# Nanobody variants against a nuclear transport factor 2 family protein

The nanobody covers a surface of helices, strands and loops on a nuclear transport factor 2 family protein from Actinomycetes. Nonpolar side chains and glycines lie there alongside an arginine and several glutamates.

Target sequence: MSTPTISQQYVAAVNAADLDTLLALFAADAVLEHPMGTFATSEERGRFYSEVVFAGRAQTTIVSTSRDGDREWVEIEAISPLGEPGNKVHAADLFELDEAGRIRRLAIYYR

Starting nanobody: EVQLVESGGGVVQPGGSLRLSCAASGFTLPSLWDSWVRQAPGKGPEWVSSIFVIFGIILYADSVKGRFTISRDNSKNTLYLQMNSLRPEDTALYYCAKEIFFATTQTIYSSQGTLVTVSS

Predicted starting complex, target first:
Amino acid sequence: MSTPTISQQYVAAVNAADLDTLLALFAADAVLEHPMGTFATSEERGRFYSEVVFAGRAQTTIVSTSRDGDREWVEIEAISPLGEPGNKVHAADLFELDEAGRIRRLAIYYR
Amino acid sequence: EVQLVESGGGVVQPGGSLRLSCAASGFTLPSLWDSWVRQAPGKGPEWVSSIFVIFGIILYADSVKGRFTISRDNSKNTLYLQMNSLRPEDTALYYCAKEIFFATTQTIYSSQGTLVTVSS
């Protein structure tokens, strides 16, 4: 039985705009680090995803991944159907997991 | 500390063009929305155009669609408004605004404005 990786579950929740599923992937004390800020509570992370990611109707694709232990680097491309054709967002996401396999830290870097 | 400085305003004949610039300095965080807003004499503010920065979503007011073009230059941290086919009713004080998303709050910063006058 194959269980989706944390990054696969993350991308699926983002693409479905499924806030509850997305937030449940994070540890309670997790930190989301993004150029727009650091989001250290579930409420703060929820506002970020709702107002930035879901508002943009982001559709993300995993391009590549590299995992070593509790750290996974994920190369992501994202588009918005509301944006200009051909406009893609390119990012690298660093997932750091706790012992329960939840996201303890997610750091987002844009190209 | 933070500054938004616009330029490019002036007097132009109907049918003419102007390019407005809005240079940002002192900002340590990227914006969520960059916008142009105008205020004609004796009227309230009227939204002109915005960019949703992360995804490059561009929106225009119906009154300017097809004539105005909003753009950004990330290397210069500068927002532009190319205004073509100008009409007397485009006469207004034009200012830029940046909406900054920081953790639990959103803050809007506005420039002071540059006057555009379209007249014969």

Effects on binding are judged from predicted complexes, so structures and outcomes alike are computed, not measured. Residues are numbered sequentially along each chain, without an antibody scheme. All mutations are in the binder, and each variant is made from the running best, initially the starting nanobody.

## p.Leu29Trp/p.Phe52Leu

Binder Leu29 grazes target loop residues Pro35 and Met36, while Phe52 rests on Val52 in a target helix. Enlarging the first and shrinking the second ranks lower than the start. No reliable pose emerges, and this pair alone cannot show which mutation is responsible.

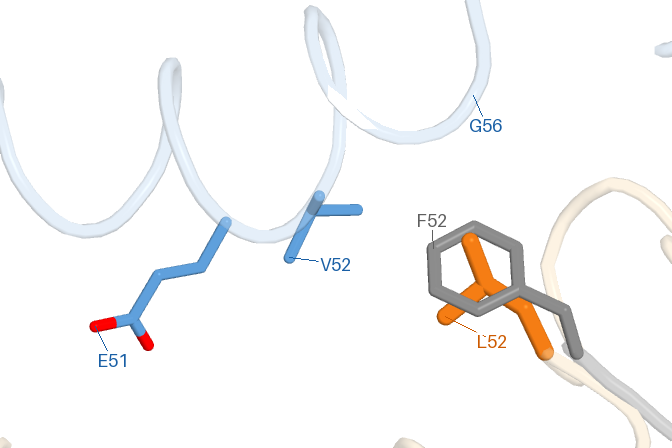
Binder p.Phe52Leu, old side chain gray and new orange, with target Glu51, Val52 and Gly56 in blue. The close-ups each come from a single predicted structure, whose polar contacts are dashed; the description keeps to bonds found in a majority of the models.

## p.Phe52Leu

Here only the ring against target Val52 is exchanged for leucine. The variant scores below the start, and its placement is uncertain. Leucine is still hydrophobic, so the size or flat face of phenylalanine probably matters.

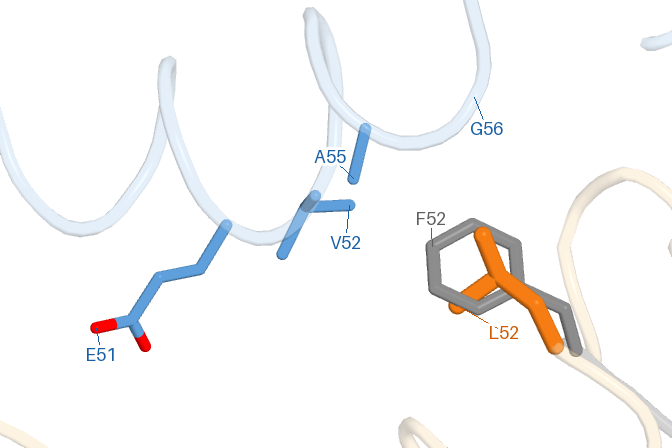
Binder p.Phe52Leu with target Glu51, Val52, Ala55 and Gly56.

## p.Phe55Asp

Binder Phe55 sits among target Gly56, Ala58, Ser80 and Val89 and makes a backbone hydrogen bond to Asn87. Aspartate is expected to reduce affinity sharply. The complex cannot be modelled with confidence, plausibly because a small, charged group is costly to bury where a nonpolar ring fits.

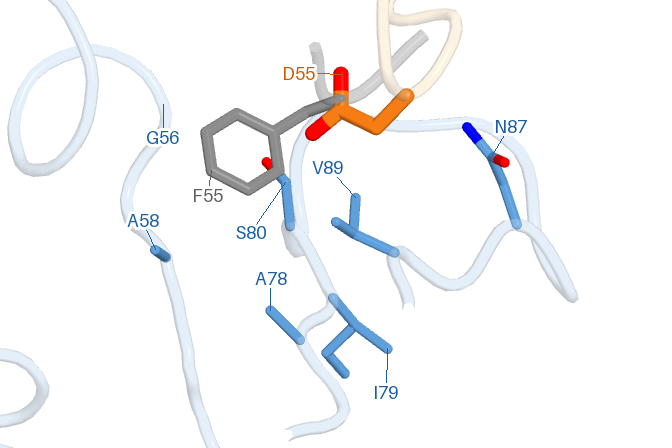
Binder p.Phe55Asp laid onto the earlier pose, near target Gly56, Ala58, Ser80 and Val89.

## p.Leu32Val/p.Phe55Tyr

Binder Leu32, which touches target Met36 and Val52, is shortened, and the Phe55 ring beside target Ala58 gains a hydroxyl. The modelled interaction gets much weaker, with no dependable pose. Either lost reach or a buried polar group could account for it.

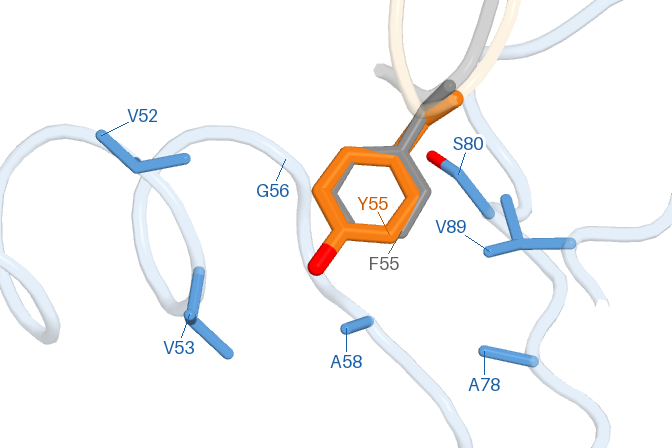
Binder p.Phe55Tyr with target Gly56, Ala58, Ala78 and Val89.

## p.Phe55Asn/p.Gln106Asn

Asparagine replaces both Phe55, in its site by target Val89, and Gln106, which hydrogen-bonds to target Glu51. This variant ranks far lower than the start and finds no convincing placement. A small amide likely fills the ring's space poorly, though the shorter residue 106 may contribute.

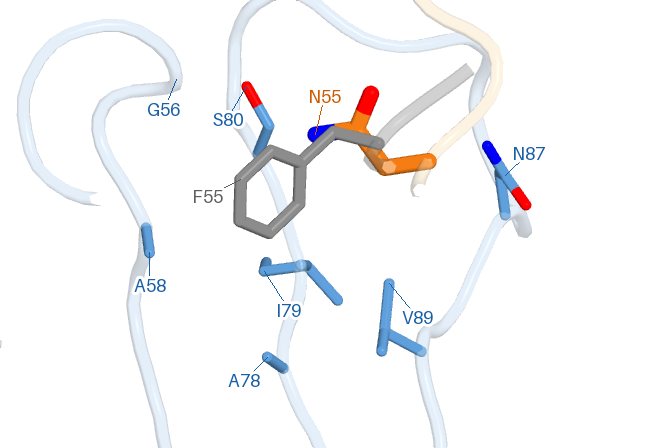
Binder p.Phe55Asn superimposed on the earlier pose, near target Gly56, Ser80, Asn87 and Val89.

## p.Phe52Lys

A flexible, positive side chain takes the place of the ring on target Val52. The result scores far below the start, without a trustworthy pose. The penalty exceeds that of leucine, suggesting that nonpolar character matters here as well as shape.

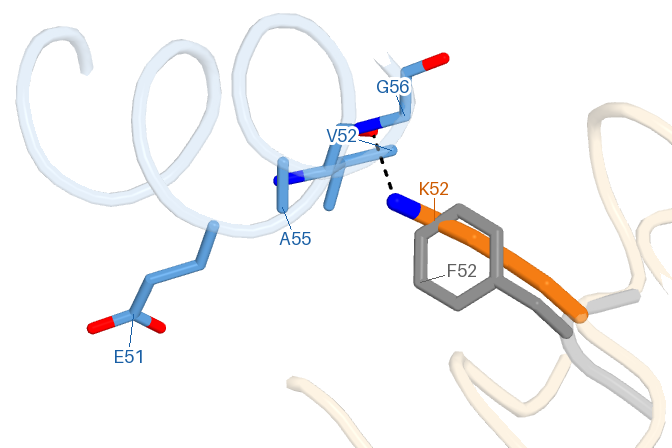
Binder p.Phe52Lys with target Glu51, Val52, Ala55 and Gly56.

## p.Phe55Val/p.Phe102Val

Two binder rings become valine: Phe55, lodged against target Gly56 and Val89, and Phe102, which only brushes target Met36. A large drop in affinity is predicted, and the binding geometry is unresolved. Valine may be too short for the Phe55 site, but the two effects are not separated.

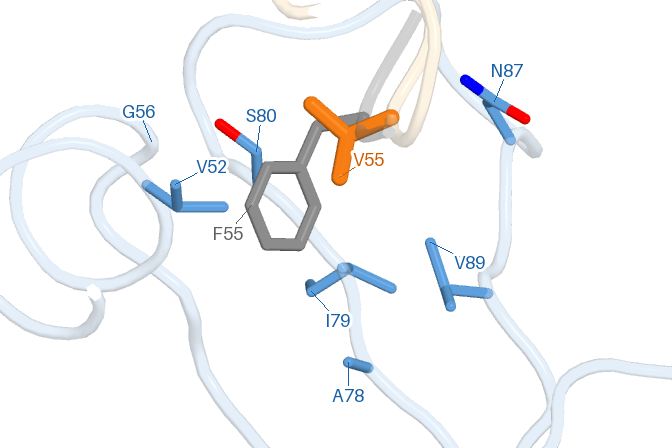
Binder p.Phe55Val laid onto the earlier pose, near target Gly56, Ala78, Ser80 and Val89.

## p.Ile54Thr/p.Ala103Ile

Binder Ile54 leans on target Met36, and Ala103 lightly meets target Met36, Thr38, Phe39 and Arg47. With the first more polar and the second bulkier, the design ranks far lower. Lost hydrophobic contact and crowding are both possible, and there is no reliable structure to decide between them.

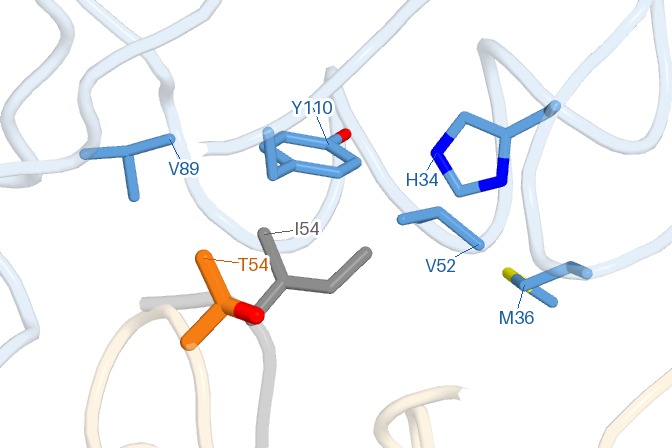
Binder p.Ile54Thr with target His34, Met36, Val89 and Tyr110.

## p.Leu32His/p.Ile57Thr

More polar residues replace Leu32, against target Met36 and Val52, and Ile57, against target loop residues Ser80 and Leu82. The modelled interaction weakens greatly and the pose becomes uncertain. One or both sites probably need a nonpolar partner.

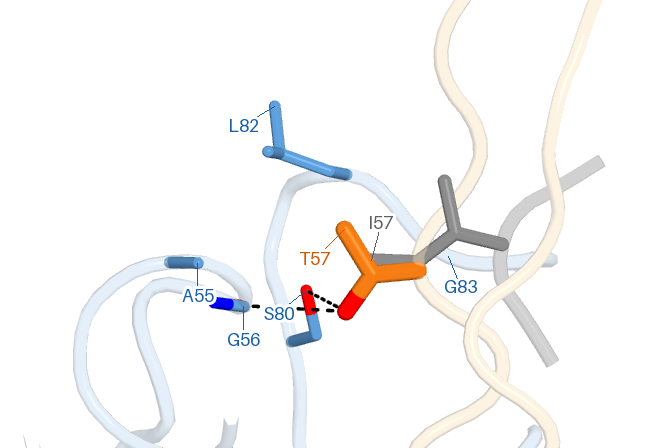
Binder p.Ile57Thr with target Gly56, Ser80 and Leu82.

## p.Leu29Tyr/p.Thr105Lys

Both original residues are peripheral: Leu29 skims target Pro35 and Met36, and Thr105 skims target Arg47. The variant ranks higher and becomes the running best.

Tyr29 only grazes target Pro35, and Lys105 has no lasting partner. Elsewhere, binder Phe52 gains contact with target Gly56, and binder Phe102 with target Met36 and Gly37. The benefit may therefore be indirect, through the seating of the binder's loops, and cannot be assigned to either mutation.

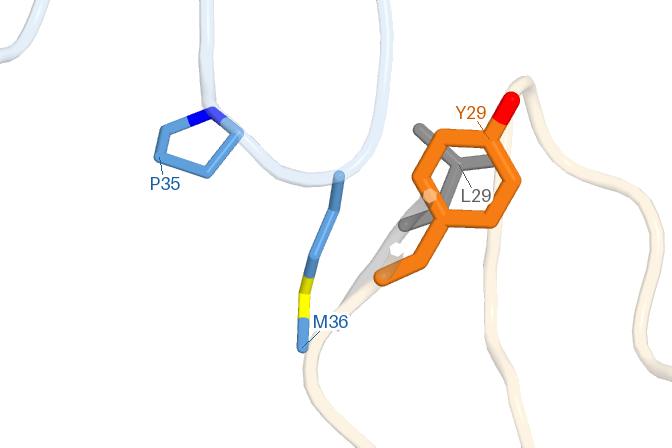
Binder p.Leu29Tyr with target Pro35 and Met36.

## p.Ala103Pro

In the running best, binder Ala103 shares a backbone-to-backbone hydrogen bond with target Met36. Proline is expected to enhance affinity and is carried forward.

Pro103 nestles against target Gly37, Thr38, Phe39 and Glu44, with a backbone hydrogen bond to Arg47. Binder Phe102 trades its packing on target Met36 and Gly37 for a backbone bond to Arg47, while binder Thr104 loses its own bond to that arginine. Binder Tyr29 and Phe101 pick up contact with target Met36. Proline lacks a backbone NH to donate, but its ring likely compensates by stiffening the loop and fitting against the target strand.

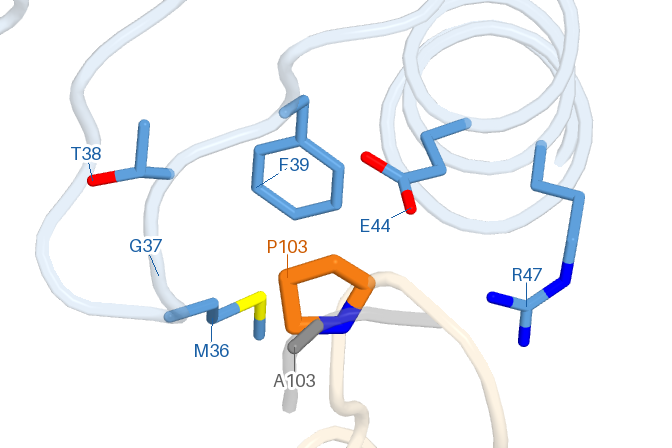
Binder p.Ala103Pro with target Gly37, Thr38, Phe39, Glu44 and Arg47.

## p.Phe55Arg/p.Phe101Leu

Binder Phe55 occupies its usual site, which now includes target Ile79, and Phe101 spans target Met36, Phe39, Arg47, Phe48, Glu51 and Val52. Replacing both scores far below the running best and leaves no credible pose. A charge at position 55 is a plausible cause, given the aspartate result, although it is not isolated here.

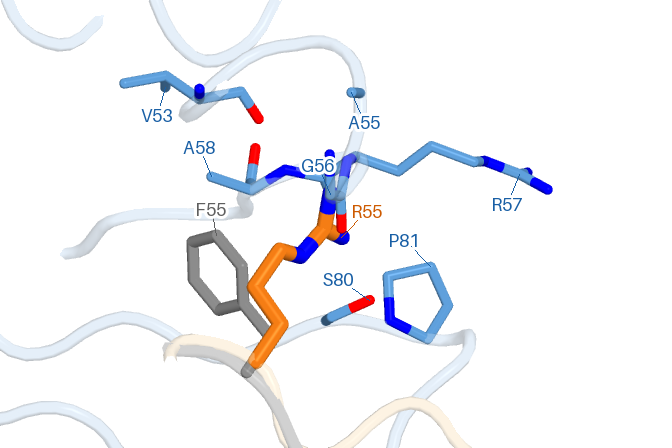
Binder p.Phe55Arg overlaid on the earlier pose, near target Gly56, Arg57, Ala58 and Ser80.

## p.Ile54Trp/p.Phe55Trp

Tryptophans replace neighbouring Ile54, on target Met36, and Phe55, which has a backbone bond to target Asn87 besides its packing. The modelled interaction gets weaker.

Trp54 reaches target His34, Val52 and Tyr110. Trp55 keeps the old ring's packing partners, adds target Ala78, and hydrogen-bonds to the backbone of target Val52 instead of to Asn87. However, binder Tyr29 and Leu32 lose target Met36, and binder Pro30 loses target Pro35. The extra bulk may lever the nanobody away from that loop.

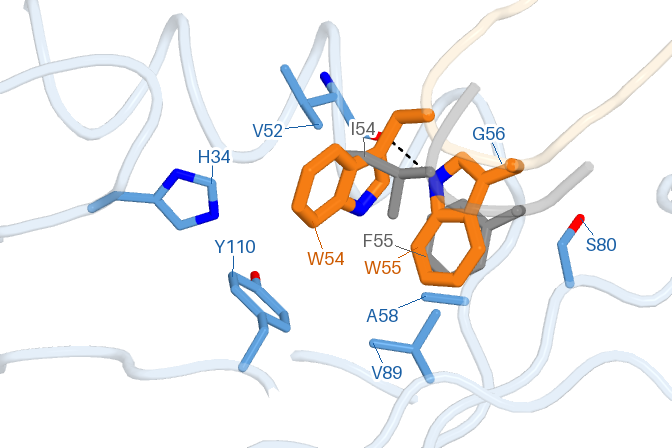
Binder p.Ile54Trp/p.Phe55Trp with target His34, Val52, Gly56, Val89 and Tyr110.

## p.Ser31Ile/p.Phe101Ile

Isoleucine stands in for Ser31, marginally in contact with target Met36, and for Phe101, spread between that methionine and the target helix carrying Arg47. This pair ranks far lower. Ile31 finds no stable contact, and Ile101 retains only target Met36 and Glu51. The reduced packing may explain part of the loss.

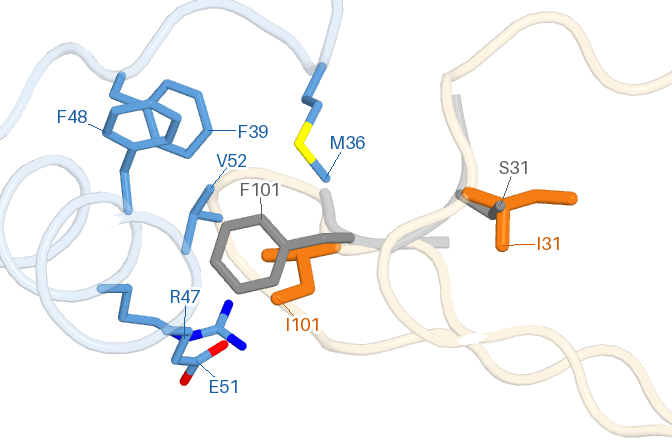
Binder p.Ser31Ile/p.Phe101Ile with target Met36, Phe39, Arg47 and Glu51.

## p.Ile54Leu/p.Phe101Leu

Binder Ile54, on target Met36, and Phe101, with its broad patch around target Phe39 and Phe48, both become leucine. The variant scores above the running best and replaces it.

Leu54 now lies against target strand residues Val89 and Tyr110, while Leu101 keeps just target Arg47 and Glu51. Binder Leu32, Phe52 and Phe55 gain target Glu51, Ala55 and Ala78, respectively. Binder Leu32 loses target Met36, and Phe102 loses its bond to target Arg47. A better fit toward the strands may outweigh the smaller footprint at 101, but neither mutation is tested alone.

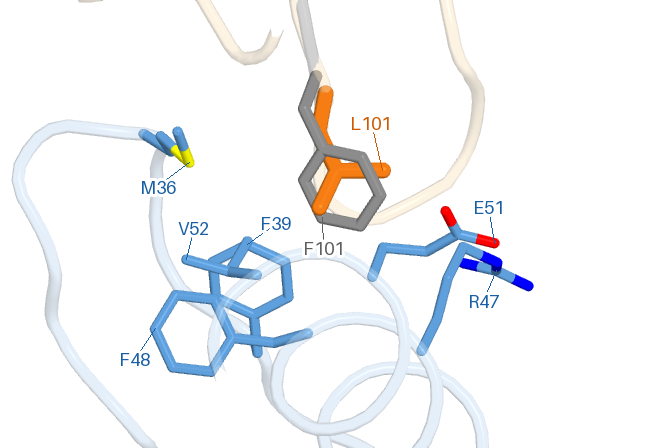
Binder p.Phe101Leu with target Met36, Phe39, Arg47, Phe48 and Glu51.

## p.Ile58Lys/p.Gln106Thr

Binder Ile58 has no consistent contact with the target, and Gln106 by now only brushes target Glu51. Together the mutations are expected to enhance affinity, and both are kept.

Lys58 forms a salt bridge with target loop residue Glu84, and Thr106 hydrogen-bonds to target Arg47. Binder Leu32 regains target Met36 and Phe102 its backbone bond to Arg47, while binder Phe52 and Leu101 lose target Ala55 and Arg47, respectively. Either new polar pairing, or both, could supply the gain.

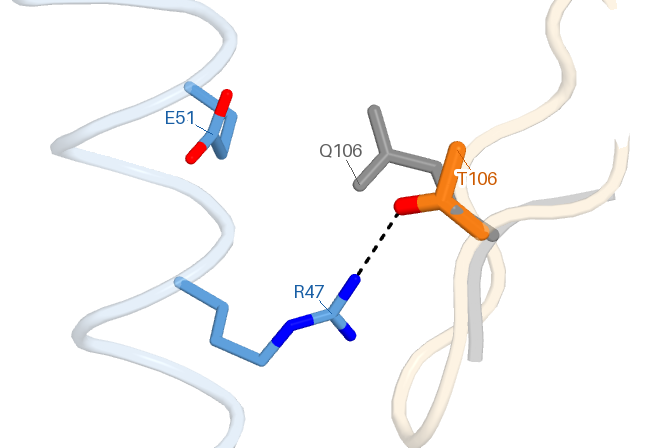
Binder p.Gln106Thr with target Arg47 and Glu51.

## p.Phe52Ser/p.Thr106Tyr

Serine replaces the ring covering target Val52 and Gly56, and tyrosine replaces the threonine bonded to target Arg47. The modelled interaction gets far weaker. Neither new residue holds a contact. Binder Phe55 also loses target Ala78, Pro103 loses target Glu44, and Phe102 loses its bond to target Arg47, which suggests loosening across the interface.

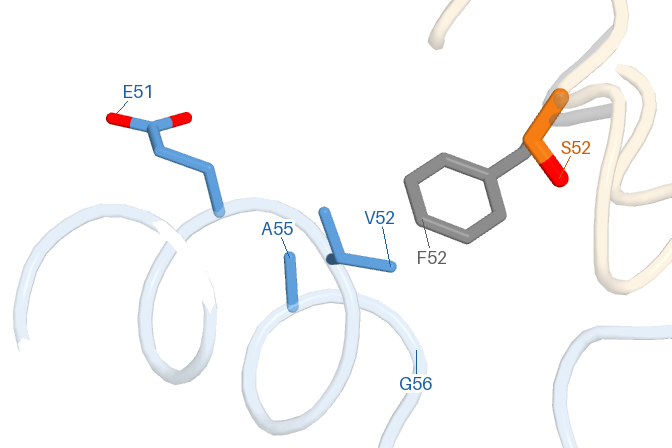
Binder p.Phe52Ser with target Glu51, Val52, Ala55 and Gly56.

## p.Leu101Ile

Binder Leu101, currently against target Phe39 and Glu51, is exchanged for its isomer. The variant ranks lower, so leucine stays. Ile101 touches target Met36, Arg47, Glu51 and Val52, so the extent of contact does not explain the result. Losing target Phe39, or branching closer to the backbone, might be responsible.

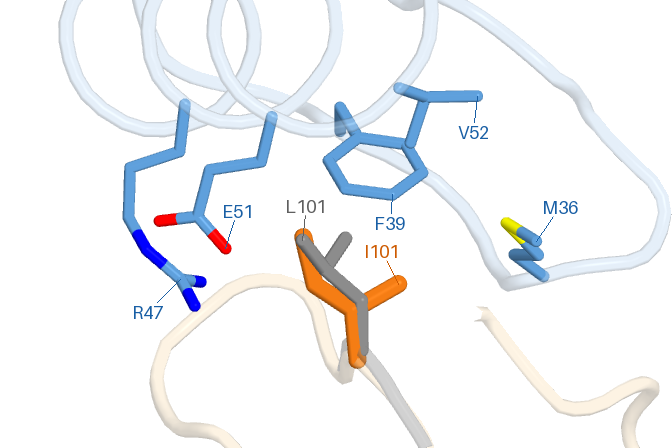
Binder p.Leu101Ile with target Met36, Phe39, Arg47, Glu51 and Val52.

## p.Pro103Ala

Binder Pro103, lying on target Gly37, Thr38, Phe39 and Glu44, reverts to alanine. This scores below the running best, and proline is retained. Ala103 preserves the contacts with target Phe39 and Glu44 and the backbone bond to Arg47, but misses Gly37 and Thr38. That supports a role for proline's packing, its rigidity, or both.

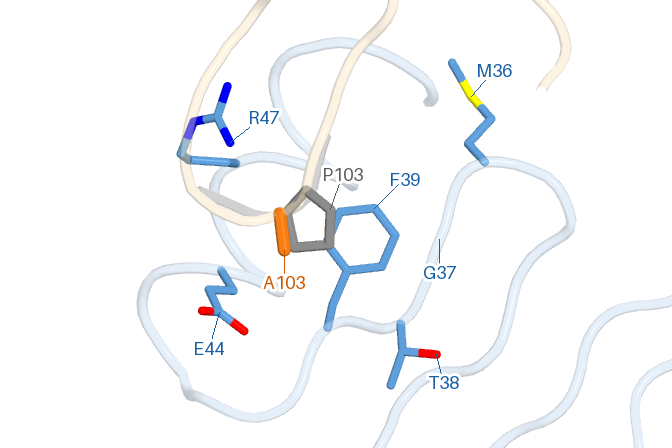
Binder p.Pro103Ala with target Gly37, Thr38, Phe39, Glu44 and Arg47.

## p.Leu29Tyr/p.Ile54Leu/p.Ile58Lys/p.Phe101Leu/p.Ala103Pro/p.Thr105Lys/p.Gln106Thr

The best design overall carries these mutations. It ranks far higher than the start, and its interface is predicted with confidence.

Final sequence: EVQLVESGGGVVQPGGSLRLSCAASGFTYPSLWDSWVRQAPGKGPEWVSSIFVLFGIKLYADSVKGRFTISRDNSKNTLYLQMNSLRPEDTALYYCAKEILFPTKTTIYSSQGTLVTVSS

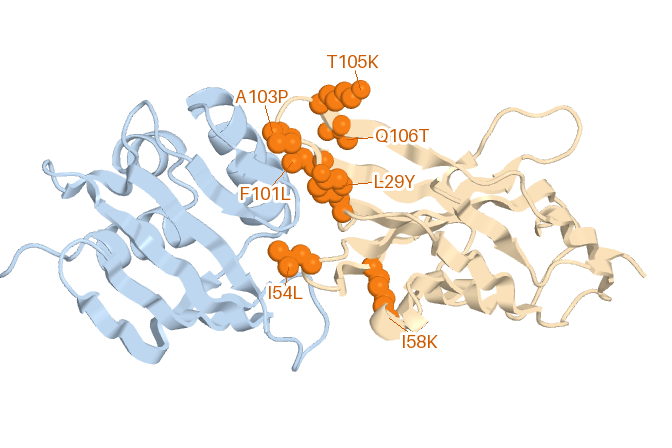
The whole final complex, with the target pale blue, the binder pale orange and side chains that differ from the start as orange spheres.

## What this target wants from a binder

The predictions favor a nonpolar centre built on two binder phenylalanines: Phe52 over target Val52 and Gly56, and Phe55 among target Gly56, Ala58, Ala78, Ile79, Ser80 and Val89. Aliphatic binder residues surround them, with Leu32 on target Met36 and Val52, Leu54 on target Val89 and Tyr110, Ile57 on target Leu82, and Leu101 on target Phe39 and Glu51. Binder Tyr29 and Pro30 cover the target's Met36 loop, and Pro103 suits the adjoining strand better than alanine does.

Around this centre, the favored design meets the target's charges with polar partners. Binder Lys58 pairs with target Glu84, while Thr106 and backbone bonds from residues 102 and 103 engage target Arg47. The support for the new residues at 29, 54, 58, 105 and 106 comes only from paired mutations.

The predictions argue against shrinking or charging Phe52, against aspartate at 55, and against isoleucine at 101. Every other replacement tried for Phe55, even an aromatic one, also ranks lower, as do more polar residues at 32, 54 and 57, though always alongside a second mutation. Added bulk and added contacts are not enough to raise predicted affinity, and a side chain appears to serve best when it fits without displacing its neighbours.